# Reading an antibody interface on an ACT domain protein, one mutation at a time

The starting design is an antibody Fv set against the helices and strands of an ACT domain-containing protein from Phascolarctobacterium. Nothing here has been tested at the bench: structures and binding effects alike are computed.

Target sequence: MFLIGGIKMFEKVLVTGQNDETLLPRVLRVLSKQGAQVRSLRMDAEENRLKLEIQLADVAAAQVAKLLAKQVAVESVATMA

Starting design: VH: QVQLVQSGAEVKKPGASVKVSCKASGYTFTGNYLNWMRQAPGQGLEWMGWISPGSGSTTYADKFQGRVTFTLDTSISTAYMELSRLRSDDTAVYYCARTSYSRSEGIGLVIWGQGTLVTVSS VL: DVVMTQSPLSLPVTLGQPASISCRSSQSLVDDNGDNDLHWYLQKPGQSPQLLIYEASKRASGVPDRFSGSGSGTDFTLKISRVEAEDVGVYYCMQDNPDPYTFGQGTKLEIK

Folding the sequences together gives this model.
Amino acid sequence: MFLIGGIKMFEKVLVTGQNDETLLPRVLRVLSKQGAQVRSLRMDAEENRLKLEIQLADVAAAQVAKLLAKQVAVESVATMA
Amino acid sequence: QVQLVQSGAEVKKPGASVKVSCKASGYTFTGNYLNWMRQAPGQGLEWMGWISPGSGSTTYADKFQGRVTFTLDTSISTAYMELSRLRSDDTAVYYCARTSYSRSEGIGLVIWGQGTLVTVSS
Amino acid sequence: DVVMTQSPLSLPVTLGQPASISCRSSQSLVDDNGDNDLHWYLQKPGQSPQLLIYEASKRASGVPDRFSGSGSGTDFTLKISRVEAEDVGVYYCMQDNPDPYTFGQGTKLEIK
Repeated sequence: MFLIGGIKMFEKVLVTGQNDETLLPRVLRVLSKQGAQVRSLRMDAEENRLKLEIQLADVAAAQVAKLLAKQVAVESVATMA
Repeated sequence: QVQLVQSGAEVKKPGASVKVSCKASGYTFTGNYLNWMRQAPGQGLEWMGWISPGSGSTTYADKFQGRVTFTLDTSISTAYMELSRLRSDDTAVYYCARTSYSRSEGIGLVIWGQGTLVTVSS
Repeated sequence: DVVMTQSPLSLPVTLGQPASISCRSSQSLVDDNGDNDLHWYLQKPGQSPQLLIYEASKRASGVPDRFSGSGSGTDFTLKISRVEAEDVGVYYCMQDNPDPYTFGQGTKLEIK
């Protein structure tokens, strides 16, 4: 949790990648290893694409985003509010 | 085309403040961190910190903590860096750069603004 | 702070000859995925820096294959197999793990 001007800020991490059955377990391993506190996770799977929206409460979002971007089948990662 | 366009050169006196703008186009502004660097004349690059356009979260390098503020105007896809209590050794070209976490573009500081010269002299 | 040390700081090269630039970090740059968080930038005269190599060895989009990167941990190398006139500029290594991100001092490549 980071404060900006005295207001607590949370970050969501959006992971976009191939619809690969190993993608979600790999993402969860990264989050667990980083000690990330996940408030919610939403997965939207389509035939060829998978999107994960992960809301983090205790923020290492920049480092988490970098590590997630390097996982097999991940195409991109973004941070959002 | 993805680009970052910065505000024009500034001349300031010691003790003043400067605010440099960085306008993004050609991509979703809120998706990736914006970094600020500076480069004194004839010197190397120095990282100042980043801001997340999505959340407004910031990190400042310790050297600048207390003197620099990063802000956003998401309605015009623009980030700002304000540096206060200027000294002559703050004379530098200031750059904004977008972090990419995309294998198609590369991972790192992929898109850079053109730079903004700030000159601090009496 | 992680100190990034480049050598040489000045590199005059004959056109068509190879060039090699070393970068050493004060601590390991291997991240939790086992990747090296070491990147190379070129700043051509009068221009902004441009990404050449990311994660020690991966070429960024549009970078010619005469550029290659290698190394792991604390010791990294950028090589140009055959220097061309357009390669003139200052080369920087940079690490982004941990904060603050830090750059090497730069290596100025010139055609002699």

Binder residues are marked HC (heavy chain) or LC (light chain), and unmarked residues belong to the target. Numbering runs sequentially along each chain.

CDR-H3 makes backbone hydrogen bonds with Glu75 and Val77 and leans on the helix bearing Ala65, Lys66 and Ala69. CDR-H1 meets Thr79, while CDR-H2 serines hydrogen-bond to Glu11. Acidic light-chain residues pair with Lys66 and Lys70. Each trial is compared with the running best, initially this design.

## Trial 1: HC Tyr101Leu

In CDR-H3, the tyrosine rests against Ala65, Lys66 and Val77. Does binding get better or worse with leucine?

Prediction: Much better, most likely, and this becomes the running best. Leucine keeps those contacts and the backbone bond to Val77, and adds Ala69. A compact hydrophobic side chain seems to suit this patch between helix and strand.

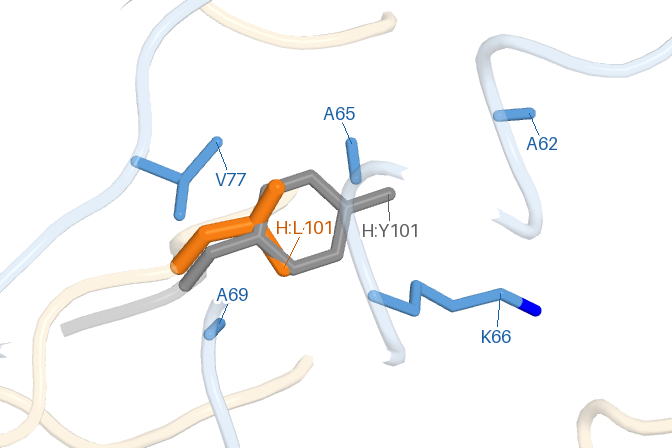
HC Tyr101Leu, old side chain gray and new orange, with target residues including Ala65, Lys66, Ala69 and Val77 in blue. Only one of the repeated predictions is pictured each time, with dashes for its possible hydrogen bonds; the text counts only contacts that most of the models share.

## Trial 2: HC Gly31Ala

This CDR-H1 glycine hydrogen-bonds to Thr79 through its backbone. Should alanine be avoided?

Prediction: No, it should boost binding, and it joins the running best. Alanine only grazes Ala78 and Thr79, but HC Thr30 now meets Ala81 and the HC Asn32 backbone bonds to Thr79. The benefit may come from how the loop settles.

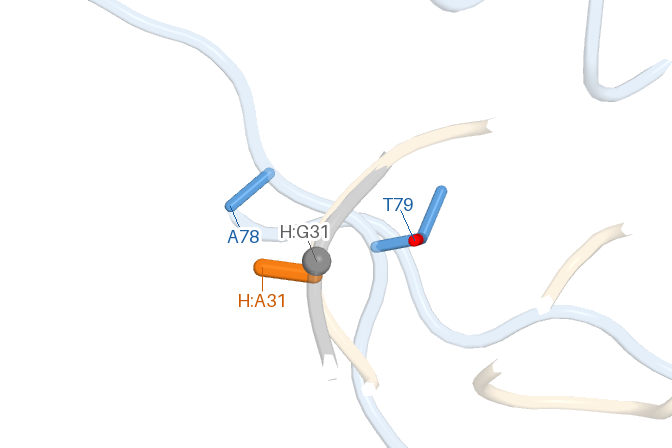
HC Gly31Ala beside Ala78 and Thr79.

## Trial 3: HC Leu101Ile

The leucine nestles among Ala65, Lys66, Ala69 and Val77. Would its isomer hurt the binder's grip?

Prediction: Yes, it would weaken it greatly. No reliable pose emerges, so the new contacts are unknown. Isoleucine branches closer to the backbone, which might crowd the pairing with Val77.

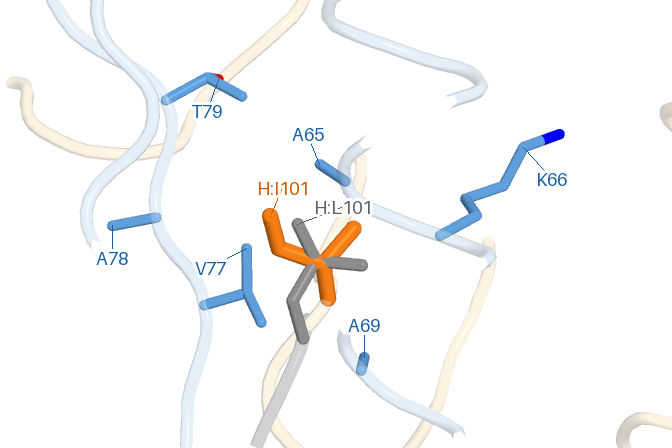
HC Leu101Ile with Ala65, Lys66, Ala69 and Val77.

## Trial 4: HC Asn32Ile

This CDR-H1 asparagine hydrogen-bonds to Thr79 through both side chain and backbone. Say we put isoleucine here: gain, loss or no real change?

Prediction: A large loss. Isoleucine merely brushes Val77, Ala78 and Thr79. The missing amide probably matters, since a hydrocarbon cannot hydrogen-bond to the target's backbone.

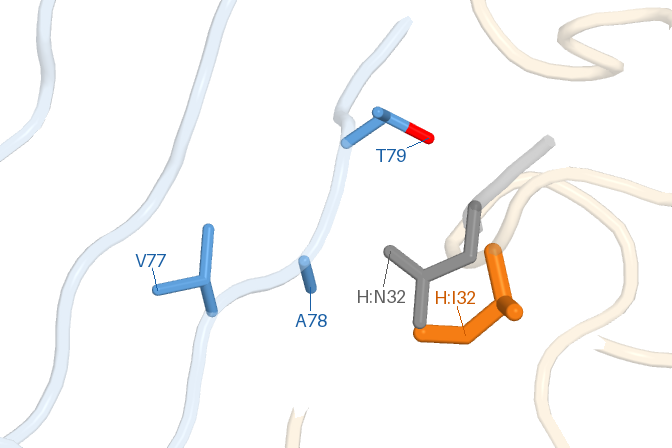
HC Asn32Ile alongside Val77, Ala78 and Thr79.

## Trial 5: HC Ser102Asp

This CDR-H3 serine hardly reaches Glu75 and Ser76. Is binding better or worse with aspartate?

Prediction: Most likely neither, so serine stays. Aspartate rests against Ser76, and LC Glu55 gains a salt bridge to Lys70, without any clear net benefit.

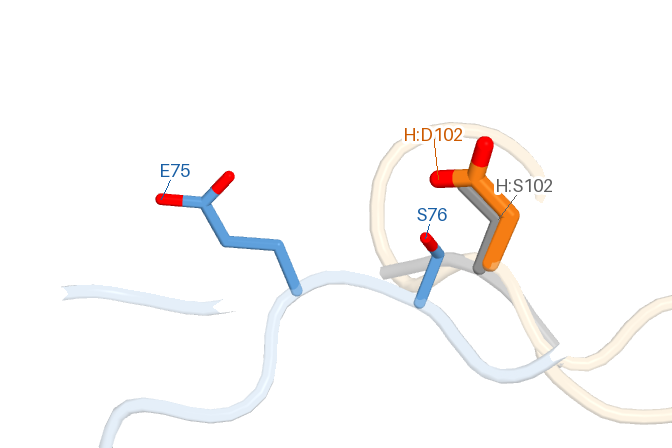
HC Ser102Asp near Glu75 and Ser76.

## Trial 6: HC Asn32Thr

The asparagine's amide bonds to the backbone of Thr79. Should we steer clear of threonine?

Prediction: Yes, binding is expected to drop. Threonine keeps its own backbone bond to Thr79, but the side-chain bond disappears. Though polar, it may be too short to stand in for asparagine.

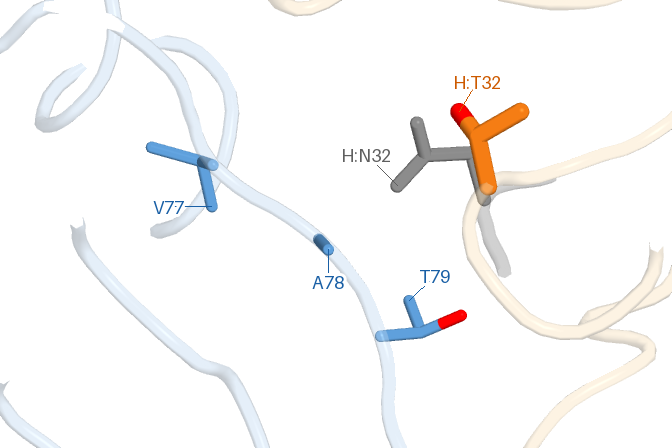
HC Asn32Thr with Val77, Ala78 and Thr79.

## Trial 7: HC Leu101Tyr

Leucine touches Ala69 as well as Ala65, Lys66 and Val77. Would returning to tyrosine loosen the grip, now that HC Ala31 is present?

Prediction: Yes, sharply. Tyrosine keeps the backbone bond to Val77 but gives up Ala69, and HC Ser57 parts from Asp58. The ring apparently fits less well in this background too.

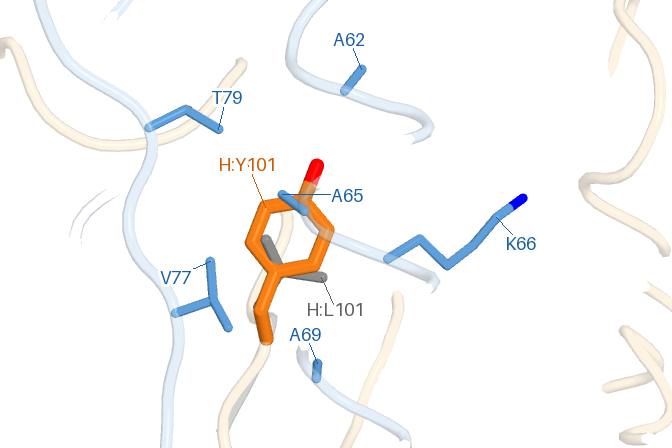
HC Leu101Tyr among Ala65, Lys66, Ala69 and Val77.

## Trial 8: LC Glu55Tyr

This CDR-L2 glutamate lies against Lys70. Suppose it becomes tyrosine: gain, loss or no real change?

Prediction: A loss. Tyrosine still touches Lys70, but HC Arg103 loses its packing there and HC Ile107 leaves Ala69. Removing a negative charge near lysine may hurt, as may the ring's bulk.

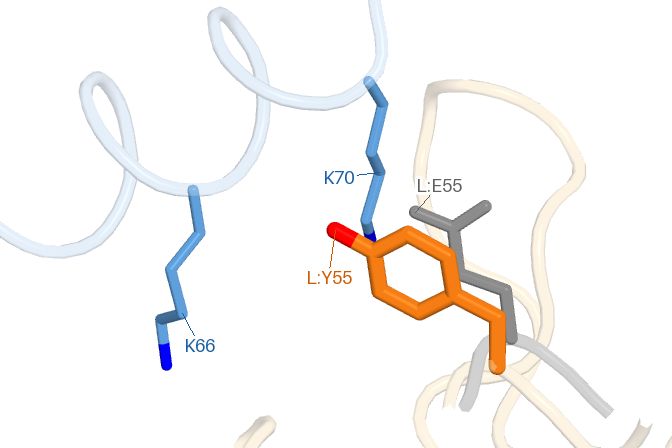
LC Glu55Tyr beside Lys66 and Lys70.

## Trial 9: HC Gly54Ala

This CDR-H2 glycine makes only glancing contact with Met80 and Ala81. Does alanine make binding worse or better?

Prediction: Better, most likely, and the mutation is carried into the running best. Alanine sits against Thr79 and Met80, and HC Asn32 gains a bond to the Val77 backbone. The methyl group plausibly fills a small gap.

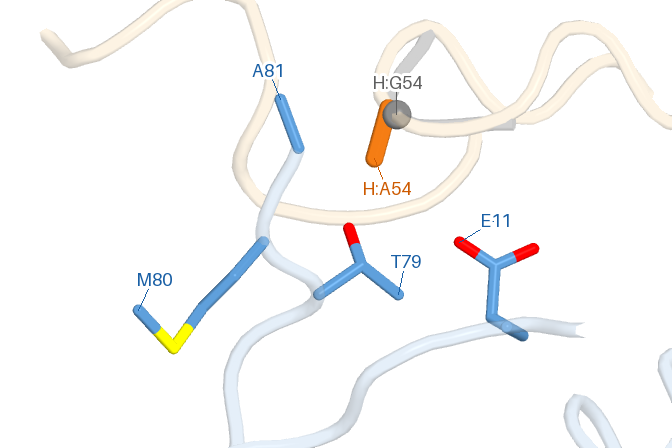
HC Gly54Ala with Thr79, Met80 and Ala81.

## Trial 10: HC Ala54Glu

That alanine now contacts Thr79 and Met80. Is glutamate one to avoid?

Prediction: Yes, modelled binding falls steeply. Glutamate touches Met80 and Ala81 and bonds to the latter's backbone, but leaves Thr79, which also loses its bond to the HC Asn32 backbone. A long acid may be awkward in this small space near Glu11.

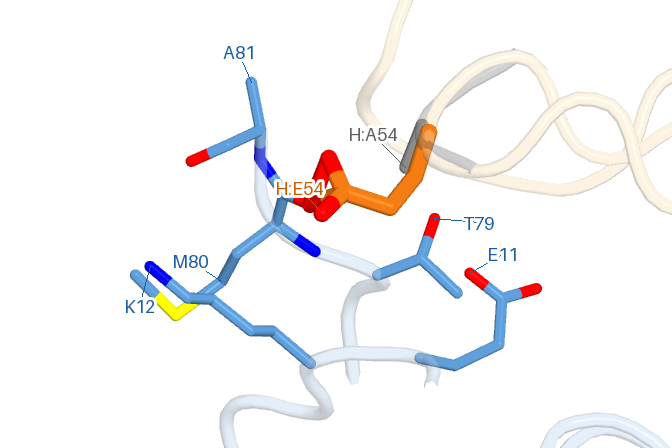
HC Ala54Glu with Glu11, Thr79, Met80 and Ala81.

## Trial 11: HC Ser102Arg

The serine sits at the fringe of Glu75 and Ser76. Would arginine hurt the binder's hold?

Prediction: No, binding should hold steady, and the running best is unchanged. Arginine leans on Ser76, as aspartate does. With either charge tolerated, this side chain probably contributes little.

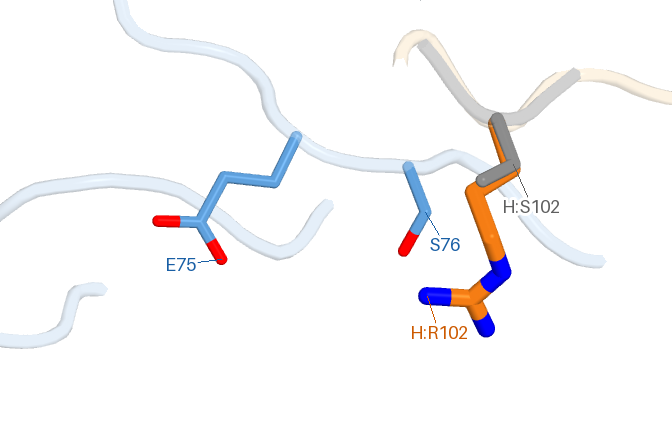
HC Ser102Arg near Glu75 and Ser76.

## Trial 12: HC Arg103Lys

This CDR-H3 arginine hydrogen-bonds to the backbones of Ala69, Lys70, Gln71 and Val74. Say we swap in lysine: gain, loss or neither?

Prediction: No real change, so arginine stays. Lysine retains the bonds to Gln71 and Val74 and the backbone pairing with Glu75. A long, positive hydrogen-bond donor appears sufficient.

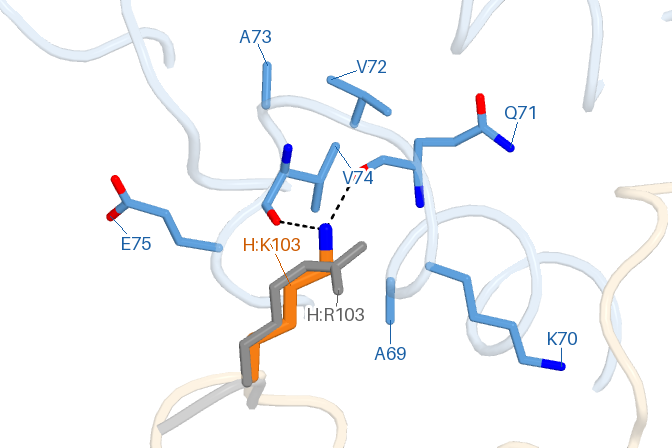
HC Arg103Lys with the stretch from Ala69 to Glu75.

## Trial 13: HC Thr30Gln

This CDR-H1 threonine touches Ala81, and its backbone bonds to Thr79. Does binding improve or decline with glutamine?

Prediction: Most likely neither, and threonine is kept. Glutamine preserves both interactions, suggesting room for different neutral polar side chains.

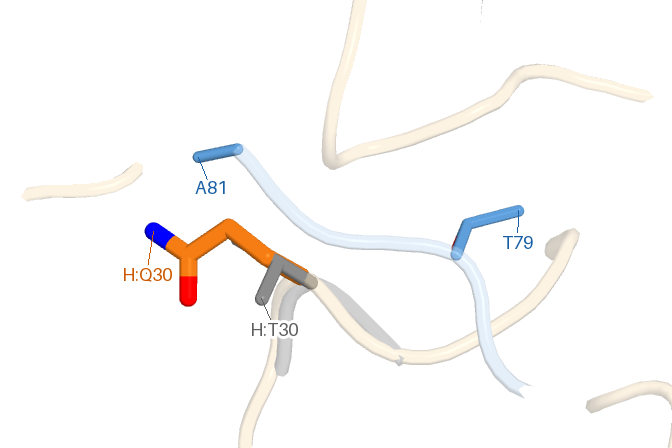
HC Thr30Gln beside Thr79 and Ala81.

## Trial 14: HC Thr30Asp

The same threonine links CDR-H1 to Thr79 and Ala81. Should aspartate be avoided here?

Prediction: Yes, binding should drop. Aspartate loses the backbone bond and only skims Thr79, Met80 and Ala81. Its charge may be unwelcome near the end of the modelled target chain.

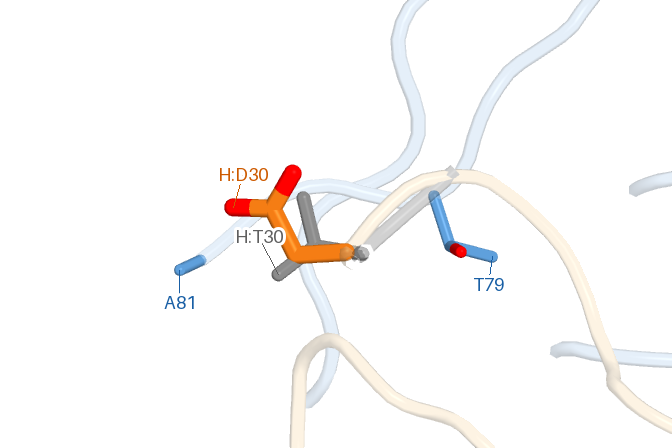
HC Thr30Asp beside Thr79 and Ala81.

## Trial 15: HC Ser55Leu

This CDR-H2 serine hydrogen-bonds to Glu11. Would leucine weaken the grip?

Prediction: Yes, by a wide margin. Leucine spreads over Met9, Phe10 and Glu11 but cannot supply the hydrogen bond, while HC Thr30 and HC Ala54 lose interactions with Thr79. Its bulk may displace the neighboring loop residues.

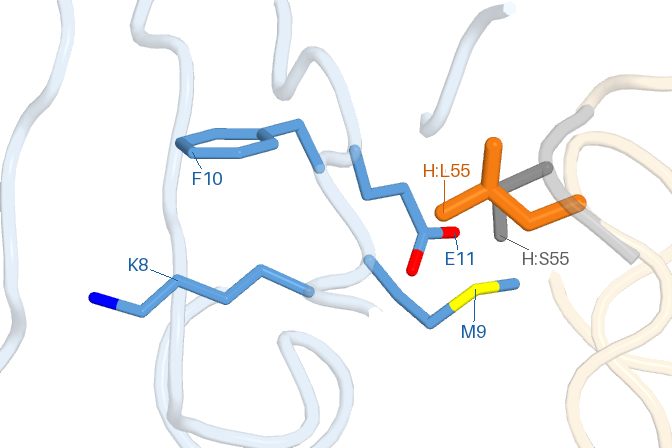
HC Ser55Leu with Met9, Phe10 and Glu11.

## Trial 16: HC Leu101Gln

Leucine spans Ala65, Lys66, Ala69 and Val77. Suppose glutamine takes its place: gain, loss or no real change?

Prediction: A large loss. Glutamine keeps all but Ala65, while HC Asn32 loses its bonds to Val77 and Thr79. A polar amide is probably costly to bury in this largely nonpolar patch.

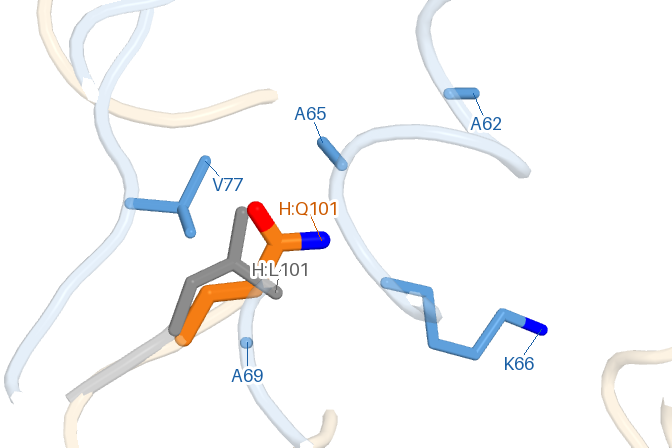
HC Leu101Gln among Ala65, Lys66, Ala69 and Val77.

## Trial 17: HC Tyr33Val

This CDR-H1 tyrosine lies against Ala62 and Thr79 and bonds to the Ala62 backbone. Is binding worse or better with valine?

Prediction: Much worse, most likely. Valine scarcely reaches Ala62, and HC Ser57 lets go of Asp58. Bridging helix and strand seems to need tyrosine's reach, its hydroxyl or both.

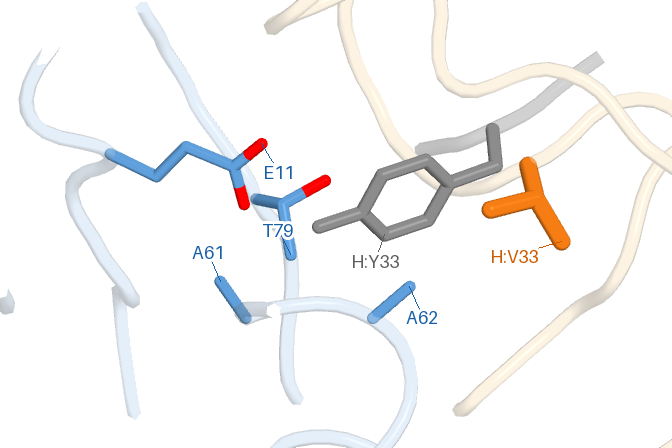
HC Tyr33Val with Glu11, Ala62 and Thr79.

## Trial 18: HC Ile107Leu

This CDR-H3 isoleucine rests on Ala69 and Lys70. Should leucine be ruled out?

Prediction: Not necessarily; it looks neutral, though isoleucine stays. Leucine covers the same residues, so this spot seems to accept either shape. Elsewhere, HC Asn32 loses its bonds while HC Ala31 gains bonds to Thr79, perhaps compensating.

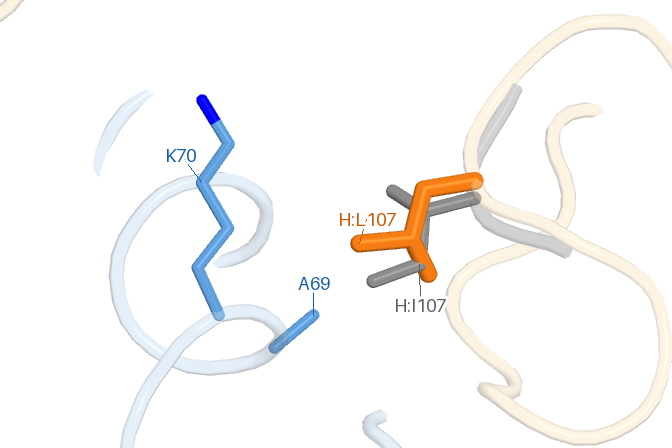
HC Ile107Leu beside Ala69 and Lys70.

## What this target wants from a binder

The best design in the series carries HC Gly31Ala + HC Gly54Ala + HC Tyr101Leu and is predicted to bind far better than the start.

Final design: VH: QVQLVQSGAEVKKPGASVKVSCKASGYTFTANYLNWMRQAPGQGLEWMGWISPASGSTTYADKFQGRVTFTLDTSISTAYMELSRLRSDDTAVYYCARTSLSRSEGIGLVIWGQGTLVTVSS VL: DVVMTQSPLSLPVTLGQPASISCRSSQSLVDDNGDNDLHWYLQKPGQSPQLLIYEASKRASGVPDRFSGSGSGTDFTLKISRVEAEDVGVYYCMQDNPDPYTFGQGTKLEIK

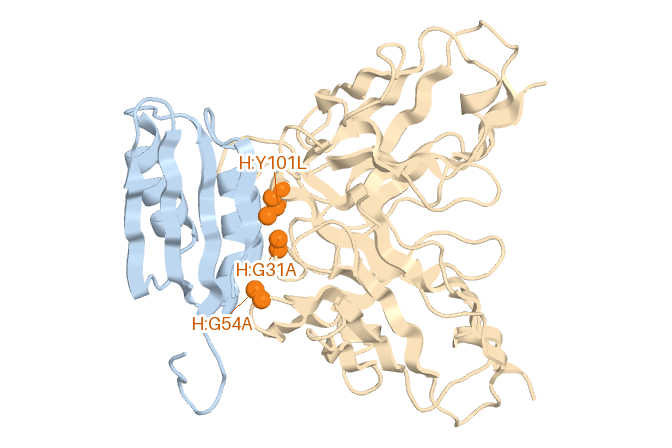
The final complex, with the target pale blue, the binder pale orange and side chains that differ from the start as orange spheres.

In CDR-H3, the predictions favor leucine at HC 101, between the target's helix and Val77, well above tyrosine, isoleucine or glutamine. They accept arginine or lysine at HC 103, isoleucine or leucine at HC 107, and serine or either charge at HC 102.

Around Thr79, they favor alanine at HC 31 and HC 54, asparagine's amide at HC 32, tyrosine at HC 33 and a neutral polar residue at HC 30. They also prefer a small hydroxyl at HC 55 for Glu11, and glutamate over tyrosine at LC 55, among the acidic residues facing Lys70.

The predictions argue against acids at HC 30 and HC 54, and against trading the hydrogen-bonding side chains at HC 32, HC 33 and HC 55 for aliphatic ones.